Sequence changes in a nanobody against an Imm33 domain protein

Our target was a bacterial immunity protein, the Imm33 domain-containing protein.

Target sequence: MSKKFKLRADEIKDVAKGCGGCIATDMITVHGKKVGYMYRDEPRNDMDSGWCFMWGKESEKYMDDPSNHEIYDVNTIANYSPDIVEFLDAPYGSAFERNAEGKLVEIDD

Starting nanobody, numbered sequentially like the target: QVQLVESGGALVQPGGSLRLSCAASGFTGIILGMRWYRQAPGKEREWVAGMYKSGGFISYEDSVKGRFTISRDDARNTVYLQMNSLKPEDTAVYYCNVRSRGSYWGQGTQVTVSS

The two are predicted to dock like this:
Amino acid sequence: MSKKFKLRADEIKDVAKGCGGCIATDMITVHGKKVGYMYRDEPRNDMDSGWCFMWGKESEKYMDDPSNHEIYDVNTIANYSPDIVEFLDAPYGSAFERNAEGKLVEIDD
Amino acid sequence: QVQLVESGGALVQPGGSLRLSCAASGFTGIILGMRWYRQAPGKEREWVAGMYKSGGFISYEDSVKGRFTISRDDARNTVYLQMNSLKPEDTAVYYCNVRSRGSYWGQGTQVTVSS
């Protein structure tokens, strides 16, 4: 199945190369929304960063549909939302949410 | 409030099977991920298995691949770990962990694999 991504492959720049894979919702890559919530789990394999990225306002029905999610290179998501780059080294278990001023800030559990 | 309650831990002989359960309650946000960890005496807690809510994206630590299966029952809001071909090295306290907007831990259930 082919998704209609907002950025073409030739528009992707190396801003977070070598950071591994991640999971992200289509709200970012297909609908062009900035990352509004991100969290880091233990890596699922040697290629995985453990990061999961989402718009943060997805409905439960949207999140429950497997076709709305995909594995990407972290670098790809960083092209859609460059402000994630400064947080990519955060420890496993970290989470960040976009606040009312439009900035990603770490959230406590 | 939010509670995760593990059960199913027991004493079992090598080669045996156990099914661990993690009953989740009190969540007001969307559950995003479900994981199992274990901690053996004198060792650091280690990740065992995980699943992303919406399509699986299921993964396992190498030493348990083919022997353990993570699964869930949405109707019961419960996460399972089916453990087959158990070895003495699997002896540990097993913890379930759930990601919502926070990260939540259960109290653990003891698994002992011994002759």

All the structures and binding effects here came from computation rather than measurement.

1. The L32R/G102R mutant was predicted to bind far worse than the starting parent sequence, and was dropped. Binder L32, in CDR1, had rested against target Y37, Y39 and M54, while G102, in CDR3, only grazed target D109. The mutant could not be placed reliably. Pushing a charge into that aromatic, greasy patch was a plausible cost, though the two mutations were not separated.

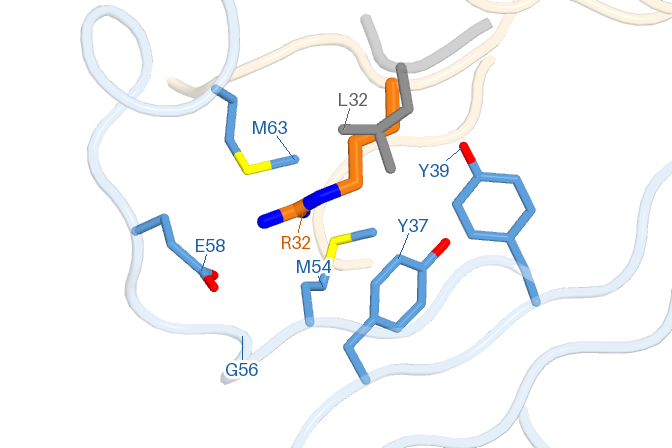
L32R among target Y37, Y39 and M54, with the old side chain gray, the new one orange and target residues blue. Dashes in these pictures mark polar contacts in a single prediction; the description keeps to bonds found in a majority of the models.

2. When L32F/R99F/R101Y was introduced, the predicted complex was much weaker, with no dependable binding geometry. In the parent's CDR3, R99 had formed a salt bridge with target D109, and R101 another with target E97. Aromatic rings cannot replace those charges, so the loss may have had little to do with F32.

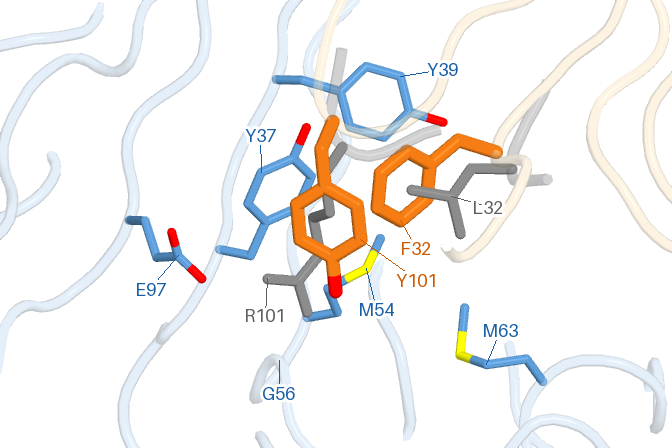
R101Y and L32F overlaid on the parent's pose, near target Y37, Y39, M54 and E97.

3. The computed outcome of S54Y/F57G/R101I was a severely destabilized complex whose arrangement was uncertain. In CDR2, binder S54 had touched target H69, and F57 had covered target I23 and I71. Glycine left no side chain for that hydrophobic surface, and isoleucine removed the charge facing target E97. Either could have mattered, as could the added bulk at 54.

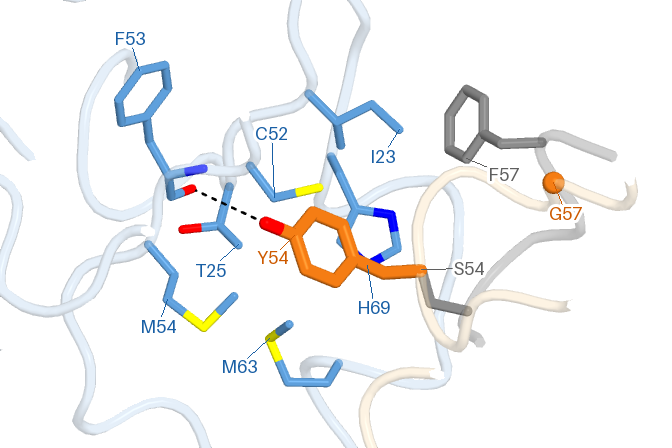
S54Y and F57G beside target I23, M54 and H69.

4. Computationally, the binder carrying G33L/Y52V/R101D bound very unfavorably compared with the parent sequence, and its position was unresolved. Binder G33 had sat at the edge of target Y39, where leucine might not fit. Binder Y52 had contacted target I23 and C52 and hydrogen-bonded to H69, a long reach for valine. Aspartate at 101 would also be expected to repel target E97.

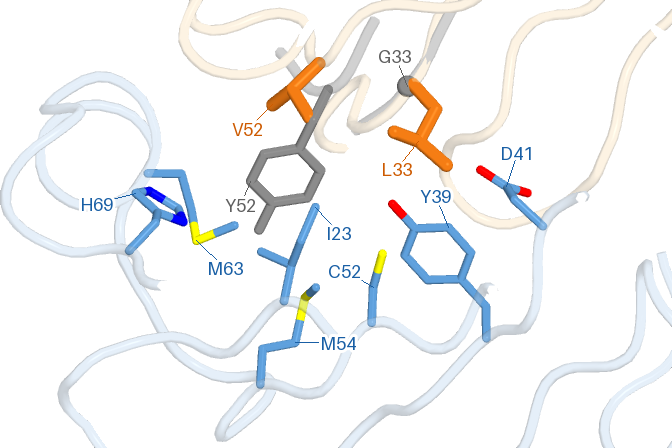
Y52V and G33L overlaid on the parent's pose, near target I23, Y39, C52 and H69.

5. In the L32Y/Y52M/K53Y mutant, the predicted interaction was preserved, and the parent sequence stayed. Binder Y32 kept leucine's partners and also reached target M63. M52 still lay against target I23 and H69, without the hydrogen bond. But K53 had formed salt bridges with target E60 and D64, whereas Y53 merely brushed D64. Extra packing may have offset the lost charge pairing.

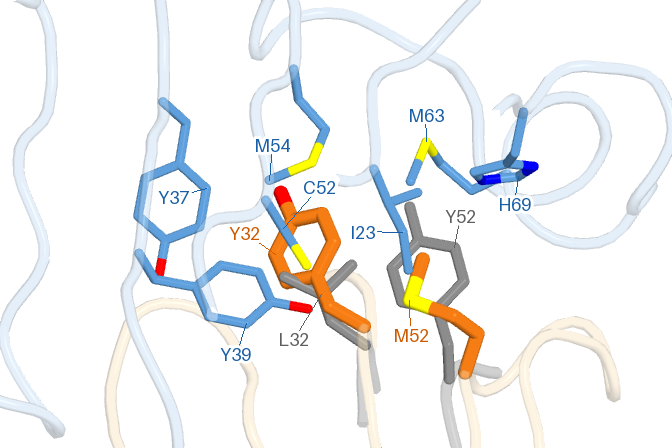
L32Y and Y52M with target I23, Y37, Y39, M63 and H69.

6. The L32N/Y52F/S103A mutant was another drop, predicted to bind far worse and lacking a trustworthy pose. Asparagine offered a small polar group to the target's Y37, Y39 and M54 patch, making it a reasonable suspect. Phenylalanine could not hydrogen-bond to target H69, but that bond had just looked dispensable. Binder S103 had bonded to target D109 through its backbone, which alanine retains.

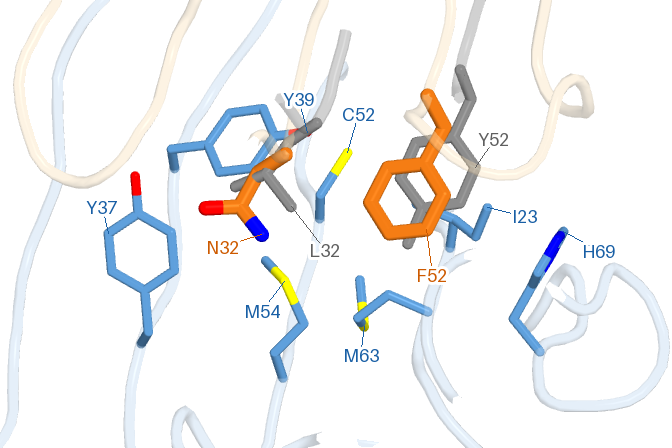
Y52F and L32N near target I23, Y37, Y39, M54 and H69.

7. When L32Y/Y52M/K53R was introduced, the modelled complex was tighter, and this became the parent sequence. Binder Y32 again reached target M63, and M52 nestled against target I23 and C52. R53 kept lysine's salt bridges to target E60 and D64 while packing against both and against M63. Only position 53 differed from mutant 5, so arginine was preferable to tyrosine here, presumably because a long, positive side chain suited this acidic helix.

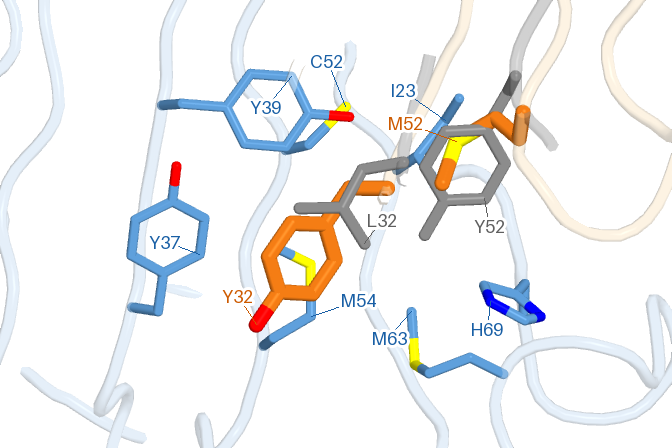
Y52M and L32Y against target I23, C52, Y37, Y39 and M63.

8. The computed outcome of R35Y/S54I was strong destabilization relative to the new parent. Binder R35, in CDR1, had held target E42 by a salt bridge and a backbone hydrogen bond. Y35 hydrogen-bonded to target D41 but let go of E42. Binder position 54 shifted from target D64 and P66 toward I23, M54, M63 and H69. That new hydrophobic contact may have been too little to repay the lost charge, or may itself have disturbed the fit.

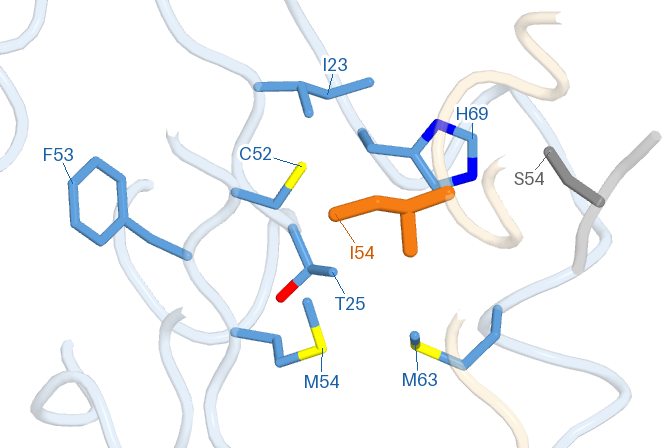
S54I, with the old binder overlaid on the new pose, near target I23, M54, M63 and H69.

9. Computationally, the binder carrying R53D/G102R/S103Q bound unfavorably compared with the parent sequence. The salt bridges from binder position 53 vanished, and its aspartate sat close to the like charge of target D64, the likeliest culprit. R102 only skimmed target I107, D108 and D109. Q103 made hydrogen bonds with target D109 and the backbone of G93, evidently without rescuing the set.

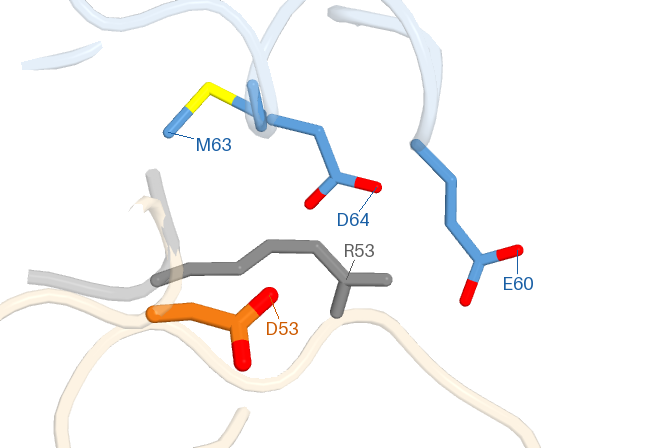
R53D facing target E60, M63 and D64.

10. In the G33S/G56A/S100A mutant, the predicted interaction was strengthened, and all three mutations were carried forward. Neither binder glycine had made a lasting contact. Now S33 lightly touched target Y39, and A56, in CDR2, leaned on target P66. A100 retained serine's backbone hydrogen bond to target Y37. Small side chains may have filled gaps or stiffened the loops, but we could not credit any one mutation.

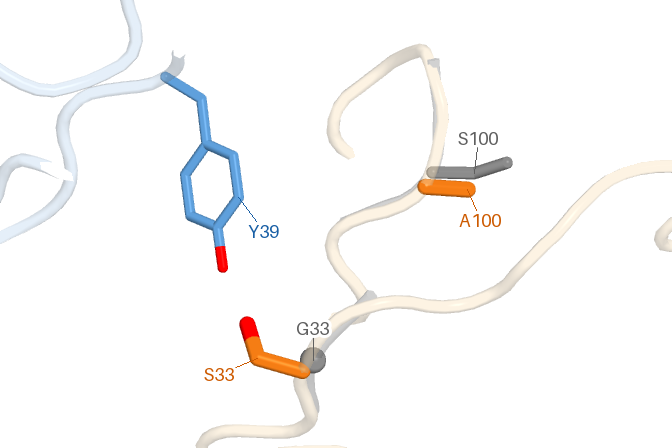
S100A and G33S beside target Y39.

11. The R35H/R53H/R101H mutant was predicted to bind far worse than this updated parent, and no reliable complex emerged. The binder's arginines had engaged target D41 and E42, D64, and E97, respectively. Histidine is shorter and mostly uncharged at neutral pH, so it probably served these acidic sites poorly.

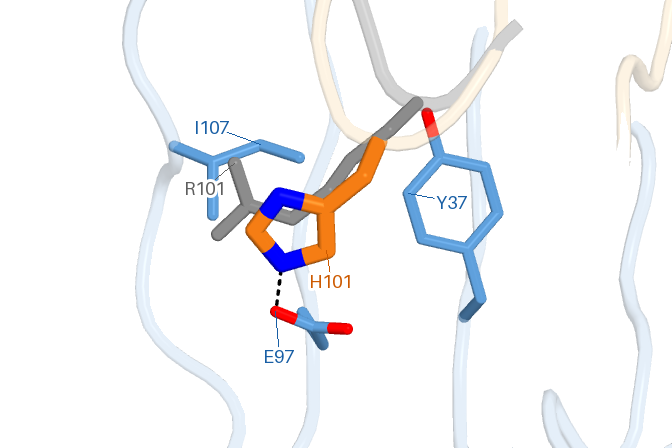
R101H near target Y37, E97 and I107.

12. When R53S/F57A was introduced, the predicted complex was much weaker. Binder R53 had paired with target D64, which serine hardly reached. Binder F57 had spread across target I23, H69, E70 and I71, while alanine made only glancing contact with I23 and R44. A salt bridge and a broad packing surface disappeared together, leaving their shares unknown.

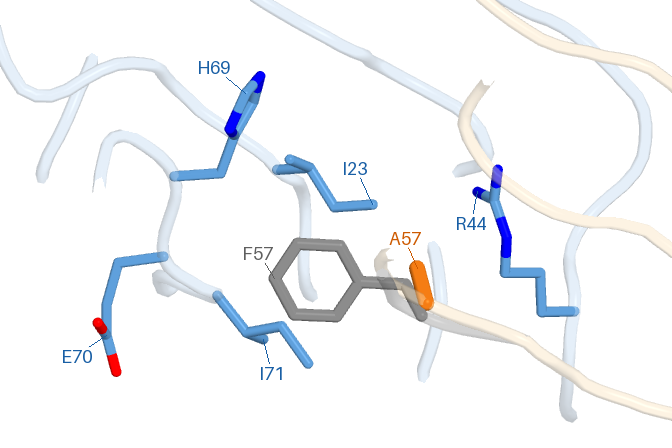
F57A with target I23, R44, H69, E70 and I71.

13. The computed outcome of G29F/S33N/G102R was a greatly destabilized complex that could not be positioned with confidence. These small binder residues had made only marginal contacts: G29 with target E60, S33 with target Y39, and G102 with target Y37 and D109. Losing those would hardly explain the result. Crowding or altered loop shape was possible.

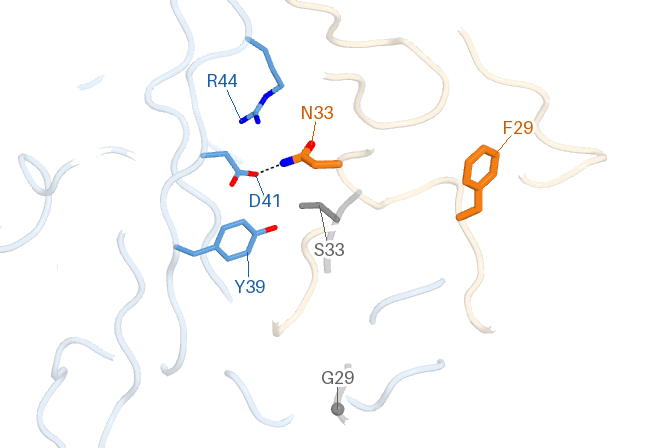
S33N and G29F, with target Y39, D41 and R44.

14. Computationally, the binder carrying S54M/G102N bound favorably compared with the parent sequence, and replaced it. Binder M54 gave up serine's hydrogen bond to target H69 but packed along D64, P66 and H69. N102 hydrogen-bonded to target D109, which glycine had scarcely touched. A flexible hydrophobic chain and a compact hydrogen-bond donor each seemed to suit its surroundings, although neither was tried alone.

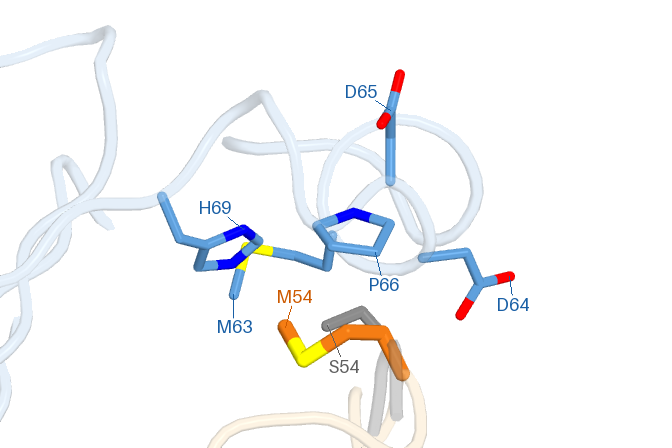
S54M beside target D64, P66 and H69.

15. In the M54F/F57V/R101N mutant, the predicted interaction was sharply weakened, and the binding mode was unclear. A rigid ring may have followed target D64, P66 and H69 less well than methionine. Valine offered less cover than F57 for target I23, H69 and I71, and asparagine lacked R101's charge for target E97.

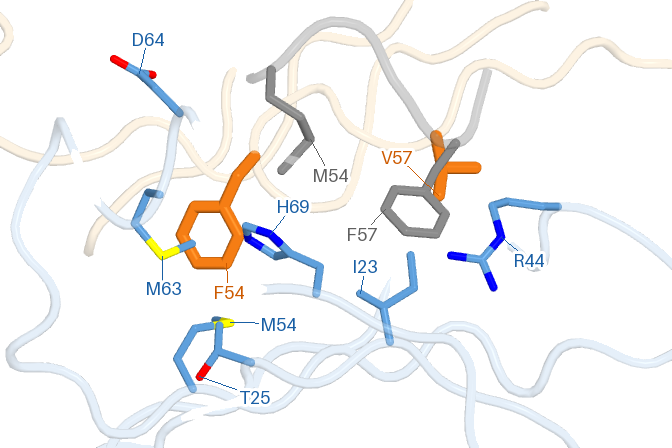
M54F and F57V overlaid on the parent's pose, near target I23, D64 and H69.

16. The Y32K/R35Y/S59K mutant was predicted to bind far worse, gave no credible pose, and was dropped. Lysine replaced the binder ring that had lain on target Y37, Y39, M54 and M63, and tyrosine removed the salt bridge to target E42. Binder S59 had rested against target R44, so lysine there risked repulsion as well.

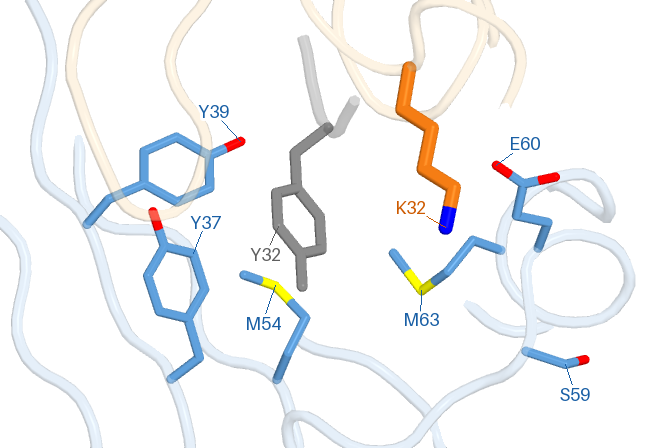
Y32K overlaid on the parent's pose, among target Y37, Y39, M54 and M63.

The best design was therefore mutant 14, carrying L32Y/G33S/Y52M/K53R/S54M/G56A/S100A/G102N. It was predicted to bind far better than the starting nanobody, with a confidently modelled interface.

Final sequence: QVQLVESGGALVQPGGSLRLSCAASGFTGIIYSMRWYRQAPGKEREWVAGMMRMGAFISYEDSVKGRFTISRDDARNTVYLQMNSLKPEDTAVYYCNVRARNSYWGQGTQVTVSS

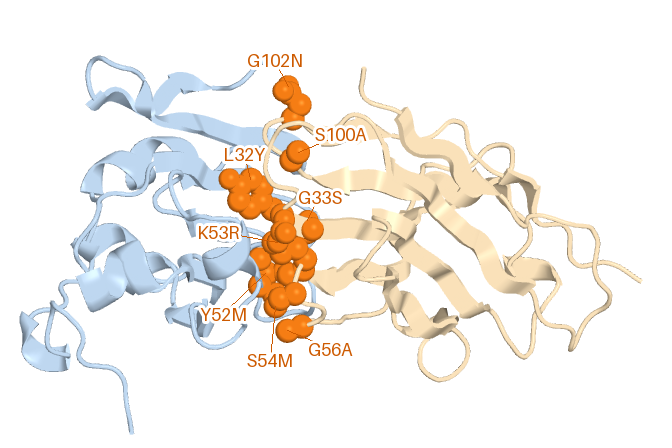
The whole final complex, with the target pale blue, the binder pale orange and side chains that differ from the start as orange spheres.

So what did this target want? The predictions favored positive side chains facing its acidic residues. In the final model, binder R35 paired with target E42, R53 with D64, R99 with D41, and R101 with E97. Every mutant that replaced one of these arginines fared worse, though always alongside other mutations, and the clearest single comparison favored arginine over tyrosine at 53.

They also favored packing on two surfaces. Binder Y32 covered target Y37, Y39, M54 and M63, while binder F57, M52 and M54 shared the surface around target I23, P66, H69 and I71. Small residues at binder 33, 56 and 100 and asparagine at 102 belonged to the improved sets, and the backbones of binder 100 and 101 hydrogen-bonded to target Y37.

The predictions argued against acidic residues at binder 53 or 101, charged or small polar residues at 32, shrinking F57, and bulk at 33. Positive charge was not welcome everywhere either: no mutant with arginine at 102 or lysine at 59 improved. Because the mutations came in groups, these are leanings of the predictions rather than proven rules for single positions.